The target was a bacterial glycosyl hydrolase family 13 catalytic domain-containing protein.

Target sequence: MRRVPSPPSSTYRLQFHAGFTFEDARRLVQYLHDLGISHIYASPYLRARSGSMHGYDVADPSSLNPELGTEEDYDRLVDELRRHGMGQIVDIVPNHMGIGDPGNYRWRDVLENGPASIYARFFDINWRPMLSQPQDQLKLVVPTLGDQYGKVLESGELSIEYVAGAFSIAYYDHRFPVAPDTYPMVLEGVFARLEDELGHRQEQVQELASILTAIRHLPPREMLDADAMEERNREKEIAKRRIQALHELCAPFRSGLDVELGLMNGRKGEPSSFDRLDVLIEAQSYRLAFWRVAAEEINYRRFFDINELAAVRMEDPTVFNDTHRLLLRLVGEGKIQGLRIDHPDGLRDPAAYFHRLQDS

Starting minibinder sequence: GDDDMEMILFILIMDDDDPDEKPFYVIVEFGGEEYQYLAILRDNEVFLYNLDGKPEIEKIVKAIKRVVWLLFGDH

Predicted complex (target, then binder):
């Protein structure tokens, strides 16, 4: 029978953030060794929301936090620990993610594609609240506006932007992705301008026509069978790449797009100038809501009722495997010797569900 | 209530020279007390061995088994 190992003889907490990185920690290993420290006790170092000073608002558990350094920097820290016979214990919080950061591409995909998102299963979202209005069906409530939607819209605080083949609604530092099947609300006007300038037979005009045809063939966001969701996921990304390639190649496309975006973004003092943007936003899989009055309308499960911390469905094996793949690889490679788990009793696993499985 | 008390698990991965068993040293902080267990993952099931002689608390035992299985079990 194997002997029970002793606990770590001593630990030292390292709080990682942009001001104390993997390289900074590597430089301290010799001093910690000389103090008799056996293990560093690391704050969470997977990708958190940008600027996080604590790391518990994990935006992407599939990557190391780039604000702490590169994978090479991390491996140098690990090698220094090994050289001194030291290890690390890593703090993890599996119950939630920080949302609203560009690094949380899973949440962004849910905003973009609604219930048809391949990542919708990661979060606990009620797409069909029993007592909701019909216009609120299949929409994720986003409680970020500083005032009522109509006032925010008409004050010019919402705008549409183009970035790298995709569109987003900008609200201060927030970016809300536009569903690809609504891109024709912008791109049809661009097509008309491009056709007028270059002629309908021109190669780039025909490419935009083809892109619009591909977009119109996307499975709708209400079609939730696995094949439709996979087709939508693949084809929407191809469409974005084709749009970006056209944007890089075609100056009339770039200038026509700029004009159309300018028209959609409206003019403060002219309420009807926002009508196109309003129609576009109303077509999305989310509803932008005033944070002060949204509490009873929020339809995603939150960690401790914190709007920016979405609960994660860890009971789903696909969700668990995706969100722990990097961590468990680092453990398997011998880079991590221990884990600290905060609130392990908050890992929601309905006792009745497992009880039924055990009794069957 | 006791259900709102903070629980913190520390799991140490032990060197394993037995291909059929994965051992973990587990320390739980709960209710101002520290609890120590050896957890053995064998045949995709977690077995616990109390290391400190303290009374077993069902919430702690369930948490250890669930977390060890979720992190290291075969899904």
């Amino acid at each position: 029978m194997r002997r029970v190992p002793s606990p770590p003889s001593s630990t030292y907490r390292l709080q990682f953030h942009a001001g104390f990185t993997f390289e900074d920690a590597r430089r301290l290993v010799q001093y910690l060794h000389d103090l008799g420290i056996s293990h560093i006790y690391a704050s969470p170092y997977l990708r958190a929301r940008s600027g996080s000073m604590h790391g518990y608002d994990v935006a992407d558990p599939s990557s190391l936090n780039p604000e702490l350094g590169t994978e090479e920097d991390y491996d140098r820290l690990v090698d220094e620990l090994r050289r001194h016979g030291m290890g690390q214990i890593v703090d993890i919080v599996p119950n939630h993610m920080g949302i609203g950061d560009p690094g949380n591409y899973r949440w962004r995909d849910v905003l973009e594609n609604g219930p048809a998102s391949i990542y919708a299963r990661f979060f606990d979202i009620n797409w069909r609240p029993m007592l909701s209005q019909p216009q609120d069906q299949l929409k994720l409530v986003v409680p970020t506006l500083g005032d009522q939607y109509g006032k925010v819209l008409e004050s010019g605080e919402l705008s549409i932007e183009y970035v790298a083949g995709a569109f987003s609604i900008a609200y201060y530092d927030h970016r809300f992705p536009v569903a690809p099947d609504t891109y024709p609300m912008v791109l049809e006007g661009v097509f008309a301008r491009l056709e007028d300038e270059l002629g309908h037979r021109q190669e780039q005009v025909q490419e935009l026509a083809s892109i619009l045809t591909a977009i119109r063939h996307l499975p709708p966001r209400e079609m939730l069978d696995a094949d439709a969701m996979e087709e939508r996921n693949r084809e929407k990304e191809i469409a974005k790449r084709r749009i970006q390639a056209l944007h890089e190649l075609c100056a009339p496309f770039r200038s026509g797009l700029d004009v159309e975006l300018g028209l959609m973004n409206g003019r403060k003092g002219e309420p009807s100038s926002f009508d196109r943007l309003d129609v576009l936003i109303e077509a999305q899989s989310y509803r932008l809501a005033f944070w002060r009055v949204a509490a009873e309308e929020i339809n995603y499960r939150r960690f401790f009722d914190i709007n920016e911390l979405a609960a994660v469905r860890m009971e789903d094996p696909t969700v668990f495997n995706d969100t722990h793949r990097l961590l468990l690889r680092l453990v398997g490679e011998g880079k991590i010797q221990g884990l600290r788990i905060d609130h392990p009793d908050g890992l929601r696993d309905p006792a009745a569900y497992f009880h039924r499985l055990q009794d069957s | 209530g006791d259900d709102d008390m903070e629980m913190i698990l520390f799991i140490l991965i032990m060197d394993d020279d037995d291909p059929d068993e994965k051992p973990f040293y587990v320390i739980v902080e709960f209710g101002g007390e520290e609890y120590q267990y050896l957890a053995i993952l064998r045949d995709n099931e977690v077995f616990l061995y109390n290391l400190d002689g303290k009374p077993e608390i069902e919430k702690i035992v369930k948490a250890i088994k669930r977390v060890v299985w979720l992190l290291f079990g075969d899904h």

Every structure and effect reported here was computed rather than measured.

The first candidate, K59R, was predicted to be a better binder. Lys59, in the binder's helix, had rested against target Asp345 and formed a salt bridge with it. Arg59 kept the bridge, while binder His75 lost a hydrogen bond to target Asn321. Arginine's broad guanidinium group may have paired more favorably with the carboxylate than lysine's amine did. The substitution was carried forward.

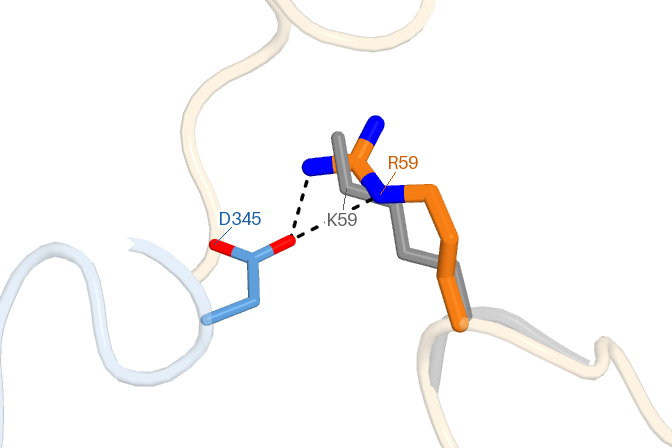
K59R is shown beside target Asp345, with the old side chain in gray, the new one in orange and the target in blue. In every panel, a dashed line is a polar contact in that particular model; the text counts only contacts that most of the models share.

The binder with E21D matched the best design so far in predicted affinity. Glutamate and the shorter aspartate both formed a salt bridge from this binder loop to target Arg2, which suggested that the pairing tolerated a change in reach. Glu21 was retained.

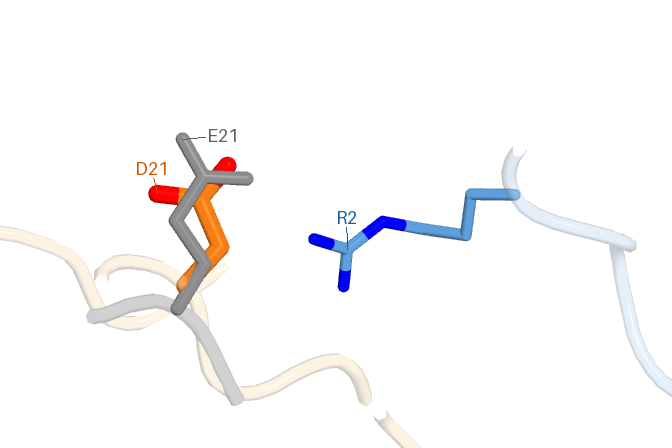
E21D is shown with target Arg2.

The I40D variant was expected to keep about the same affinity. Ile40, on the binder's third strand, only grazed target Arg2, and aspartate did likewise, forming no salt bridge despite its complementary charge. Binder Leu38 came into contact with Arg2 without evident benefit, and the substitution was not adopted.

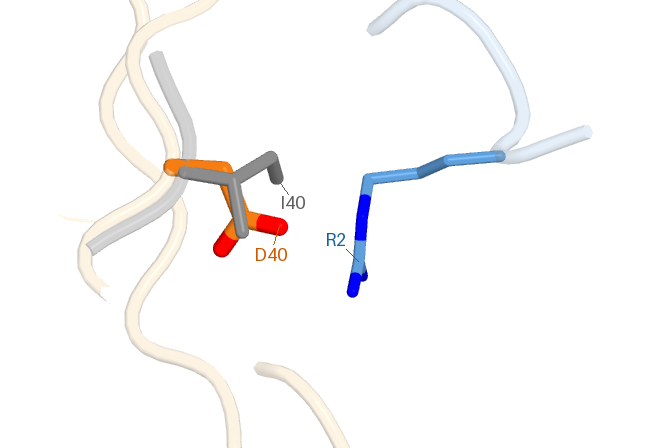
I40D is shown with target Arg2.

For V67M, the predicted binding outlook was positive. Val67, in the binder's helix, had lain against target Ile341 and Pro344. Methionine preserved both contacts and also reached target Phe320, so its longer, flexible side chain probably filled this hydrophobic patch more completely. Elsewhere, binder Glu6 gained a salt bridge to target Arg356, binder Arg59 came near the like-charged target Arg348, and binder Leu12 lost contact with target Ile89. V67M joined K59R in the best design so far.

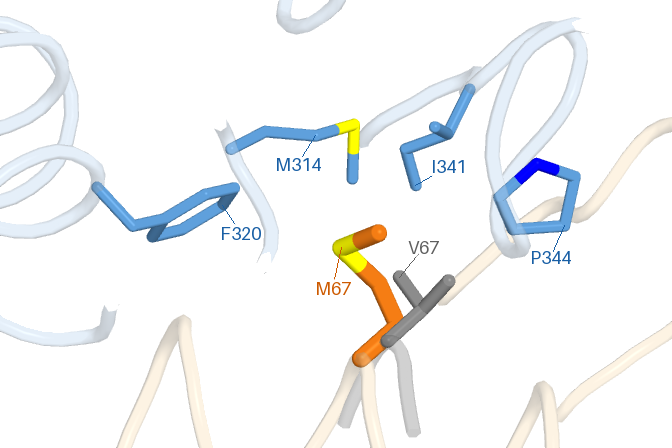
V67M is shown among target Met314, Phe320, Ile341 and Pro344.

The L70V substitution severely compromised predicted affinity. Both residues touched target Phe320 from the binder's helix, but valine is shorter and branches next to the backbone, so it may have covered the ring less well or strained the helix. Binder Glu6 also lost its salt bridge to target Arg356, although it moved away from the like charge of target Asp342. Leu70 stayed in place.

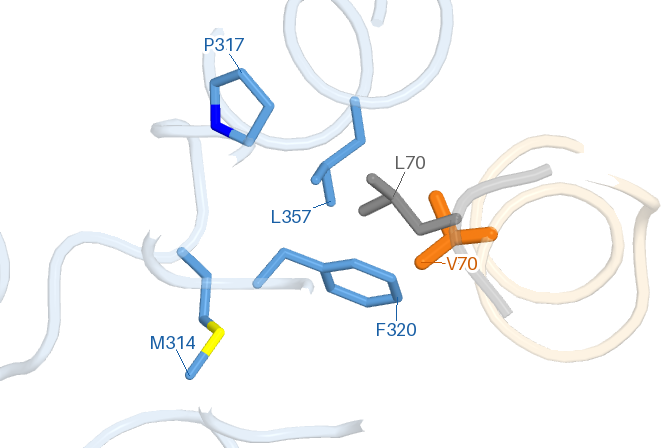
L70V is shown with target Met314, Pro317, Phe320 and Leu357.

R66K gave essentially no change in predicted binding. Arg66, in the binder's helix, had donated a hydrogen bond to the backbone of target Pro344, whereas lysine merely brushed that residue and its neighbor Asp345. The salt bridge between binder Glu6 and target Arg356 disappeared as well, and binder Leu12 regained target Ile89. Neither lost polar interaction therefore seemed essential. With no advantage to lysine, Arg66 was kept.

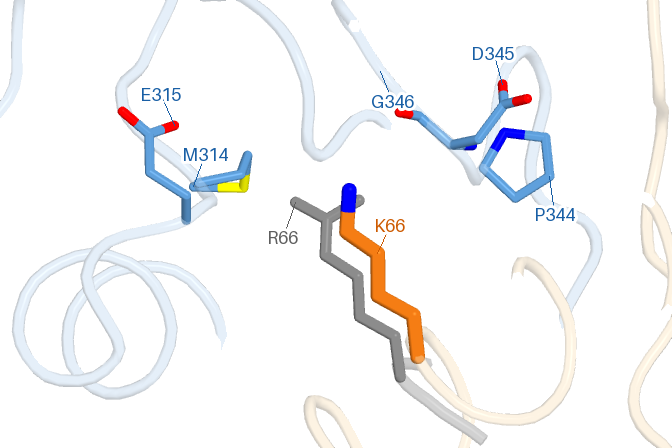
R66K is shown with target Met314, Glu315, Pro344 and Asp345.

The candidate with A63R was predicted to underperform the best design so far. The small Ala63 in the binder's helix had sat against target Pro344. Arginine exchanged that contact for a salt bridge with target Asp345, and binder Arg66 lost its hydrogen bond to the Pro344 backbone. The new charge pair apparently could not make up for disturbing a close fit against the proline, and the substitution was dropped.

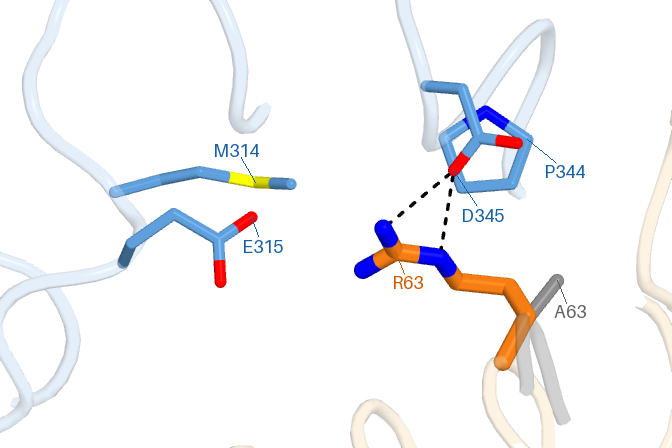
A63R is shown with target Met314, Glu315, Pro344 and Asp345.

The L12K variant was expected to lose a great deal of affinity. Leu12, on the binder's first strand, had made nonpolar contacts with target Pro7 and Pro8. Lys12 lost these and showed only a main-chain hydrogen bond to target Gln337. Binder Asp4 gained a salt bridge to target Arg348, while binder Glu6 and Arg66 each lost a polar link. The likeliest cause of the decline was the replacement of a hydrophobic side chain with a charged one against a nonpolar surface. Leu12 was retained.

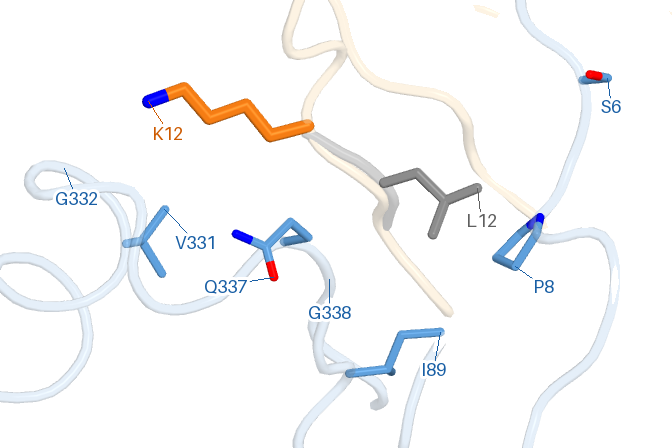
L12K is shown with target residues including Pro8, Ile89, Val331 and Gln337.

The computed binding outlook for I8T was strongly positive. Ile8, on the binder's first strand, had leaned on target Arg340. Threonine maintained that contact and added a hydrogen bond to target Asp342. It shares the beta branching that suits isoleucine to a strand, but its hydroxyl probably made a better neighbor for these charged residues. Among other shifts, binder Glu6 no longer lay near the like-charged Asp342, and binder Leu12 again touched target Ile89, both of which may have helped. The best design so far became I8T+K59R+V67M.

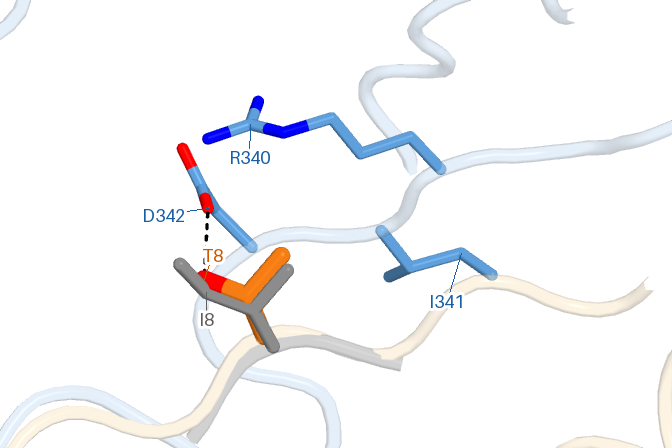
I8T is shown with target Arg340, Ile341 and Asp342.

The M7G substitution sharply reduced modelled affinity. Met7, in the loop leading into the binder's first strand, had formed a backbone hydrogen bond with target His343 and rested on target Pro344. Glycine kept only the hydrogen bond. Binder Leu9 also lost contact with Pro344, though it gained target Ile341, and binder Arg59 lost its salt bridge to target Asp345. Removing the side chain and freeing the backbone plausibly loosened this whole region. Met7 was kept.

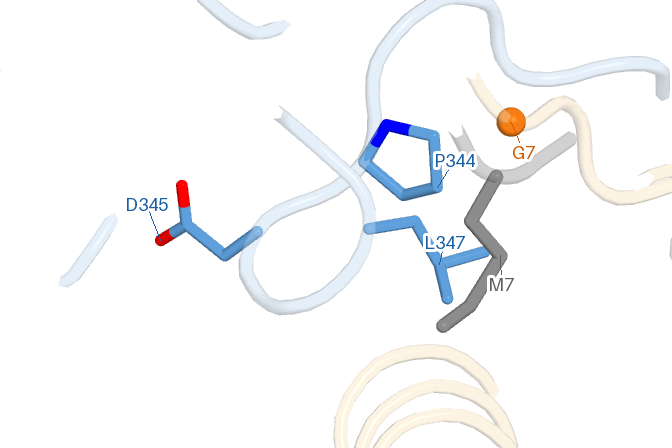
M7G is shown with target Pro344, Asp345 and Leu347.

M14D left predicted binding about where it was. In the loop after the binder's first strand, methionine and aspartate each contacted target Pro5, so this position appeared not to require a hydrophobic residue. Binder Ile13 and Leu38 picked up contacts with target Leu339 and Val4, respectively, while binder Asp16 lost a salt bridge to target Arg2. The substitution was not carried forward.

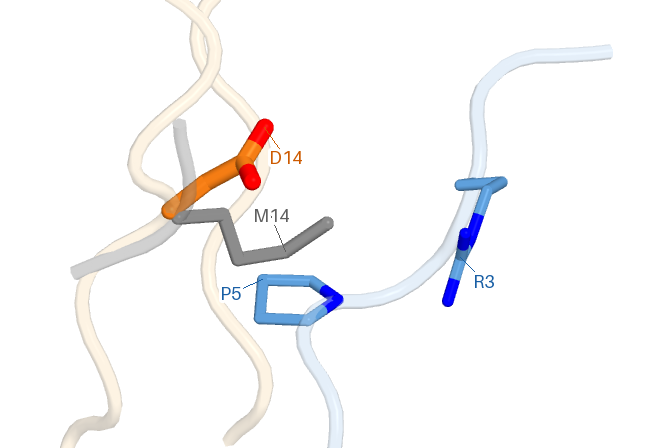
M14D is shown with target Arg3 and Pro5.

The binder with M67F fell short of the best design so far in predicted affinity. Phenylalanine kept the contacts that Met67 had made from the helix with target Phe320, Ile341 and Pro344, and extended to target Pro94 and Met314. The contacts alone did not explain the decline. Since methionine had also surpassed valine, the site may have needed reach together with a flexibility that the rigid ring lacked. Met67 remained.

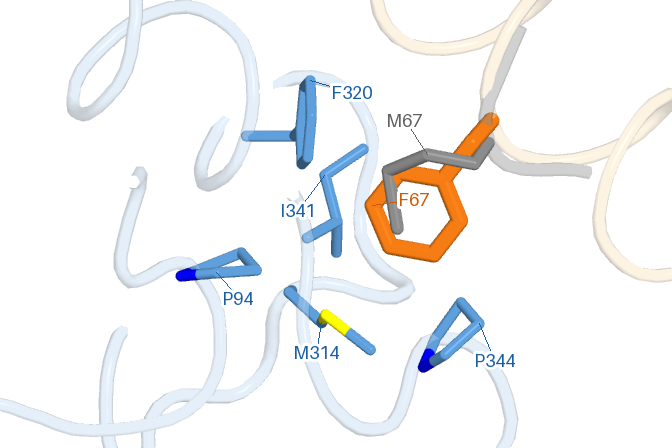
M67F is shown among target Pro94, Met314, Phe320, Ile341 and Pro344.

The L71V variant was predicted to lose affinity for the target. Like leucine, valine at this position in the binder's helix touched target Phe320, Leu328 and Leu339, but the adjacent binder Phe72 lost its contact with Leu328. The shorter side chain, which is also less suited to a helix, may have seated this end of the binder less snugly on the hydrophobic surface. Leu71 was retained.

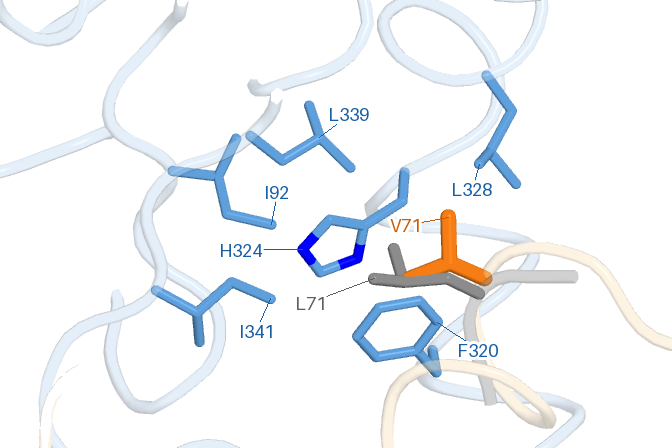
L71V is shown with target residues including Phe320, His324, Leu328 and Leu339.

For L70Y, the modelled binding outlook was strongly negative. Tyrosine gave up the contact that binder Leu70 had made with target Phe320 and lay against target Met314 instead. Binder His75 moved onto Phe320, and binder Trp69 lost contact with target Pro317. Taken with L70V, the result suggested a closely defined fit for leucine, which neither a smaller branched residue nor a larger, more polar ring reproduced. The candidate was set aside.

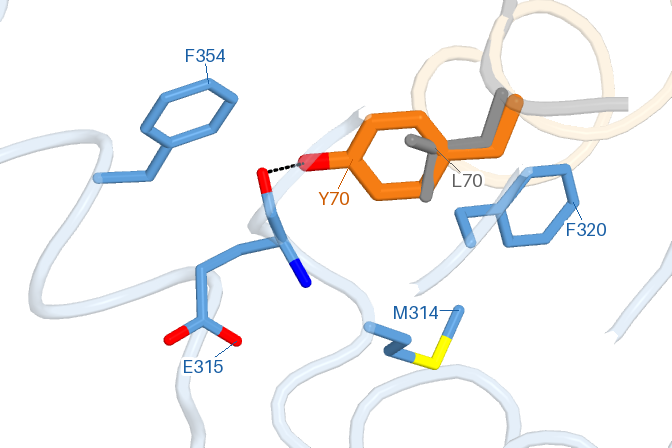
L70Y is shown with target Met314, Glu315, Phe320 and Phe354.

The F10Y substitution preserved predicted affinity. Phe10, on the binder's first strand, had contacted target Tyr41 and Arg340. Tyrosine stayed against Arg340 and added a hydrogen bond to it, but no longer touched Tyr41. The gain and the loss may have offset each other, and Phe10 was kept.

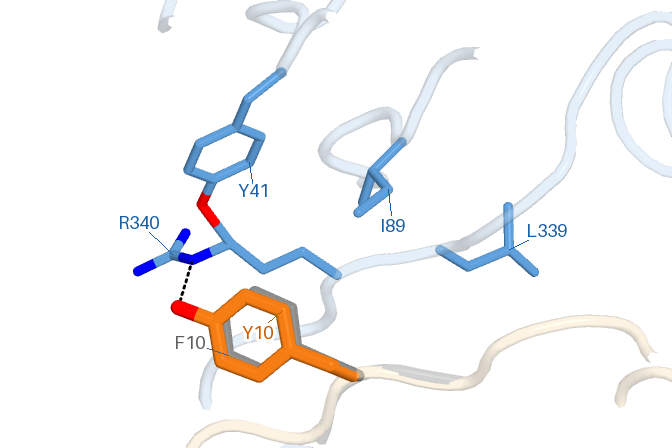
F10Y is shown with target Tyr41, Ile89, Leu339 and Arg340.

H75Y produced no appreciable change in computed binding. His75, at the binder's C-terminus, had lain against target Pro317 and Asn321 and formed a hydrogen bond with the latter. Tyrosine touched both residues without that bond, which implied that the bond contributed little. The best design so far was unchanged.

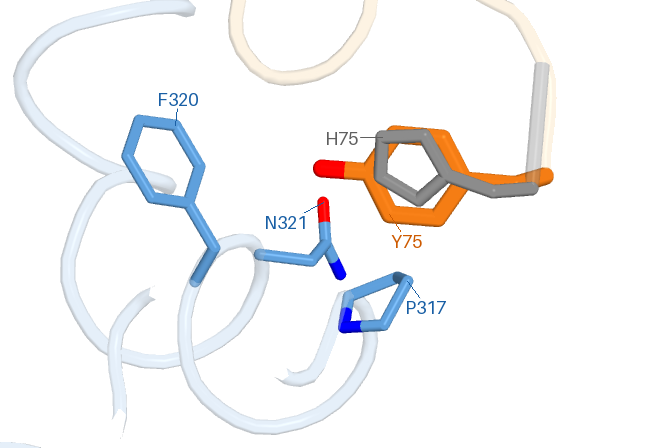
H75Y is shown with target Pro317, Phe320 and Asn321.

The candidate with D16G was predicted to bind about as well as the best design so far. Asp16, in a binder loop, had formed a salt bridge with target Arg2. Glycine made no lasting contact with the target, and binder Asp18 lost its own bridge to Arg2. These charge pairs were probably too exposed and mobile to add much. Asp16 was retained.

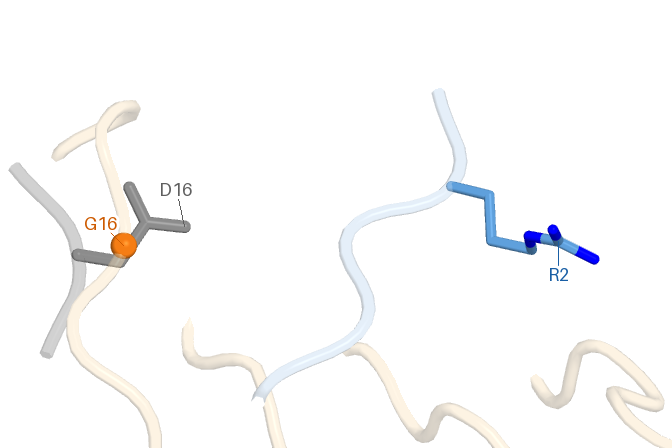
D16G is shown with target Arg2.

The best design overall was I8T+K59R+V67M. It was predicted to bind far better than the starting design, and its interface was modelled with confidence.

Final sequence: GDDDMEMTLFILIMDDDDPDEKPFYVIVEFGGEEYQYLAILRDNEVFLYNLDGKPEIERIVKAIKRMVWLLFGDH

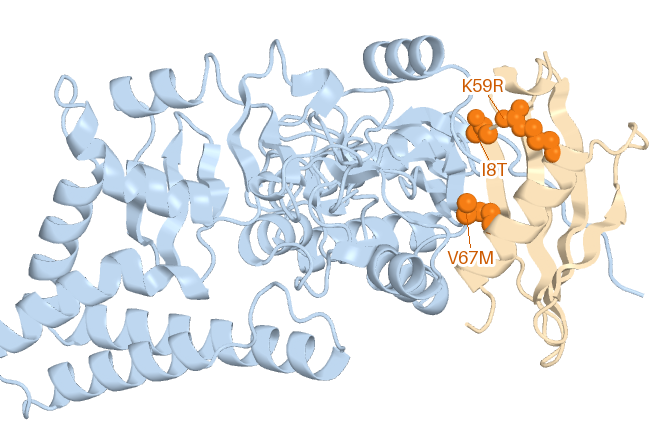
The whole final complex is shown with the target in pale blue, the binder in pale orange and the side chains changed by I8T+K59R+V67M as orange spheres.

Taken together, the predictions favored a binder that paired a strand with the target and laid a helix on the adjoining hydrophobic surface. Binder Met7, Leu9, Ile11 and Ile13 formed backbone hydrogen bonds with target His343, Ile341, Leu339 and Gln337, respectively. Along this segment, the preferred side chains matched their surroundings: methionine at binder position 7 against target Pro344, a small hydrogen-bonding threonine at 8 beside target Asp342, and a hydrophobic leucine at 12 against target Pro8 and Ile89.

On the binder's helix, the predictions favored arginine at 59 for target Asp345, a small alanine at 63 against target Pro344, and a flexible methionine at 67 with leucines at 70 and 71 around target Phe320. They weighed against glycine at binder position 7, lysine at 12, bulky arginine at 63, valine at 67, 70 or 71, and the aromatic residues tried at 67 and 70. Binder positions 10, 14, 16, 21, 40, 66 and 75 each tolerated the one substitution tested. An added contact or salt bridge did not by itself improve predicted binding, which appeared to depend more on well-fitted nonpolar side chains and on suitable polar partners for target Asp342 and Asp345.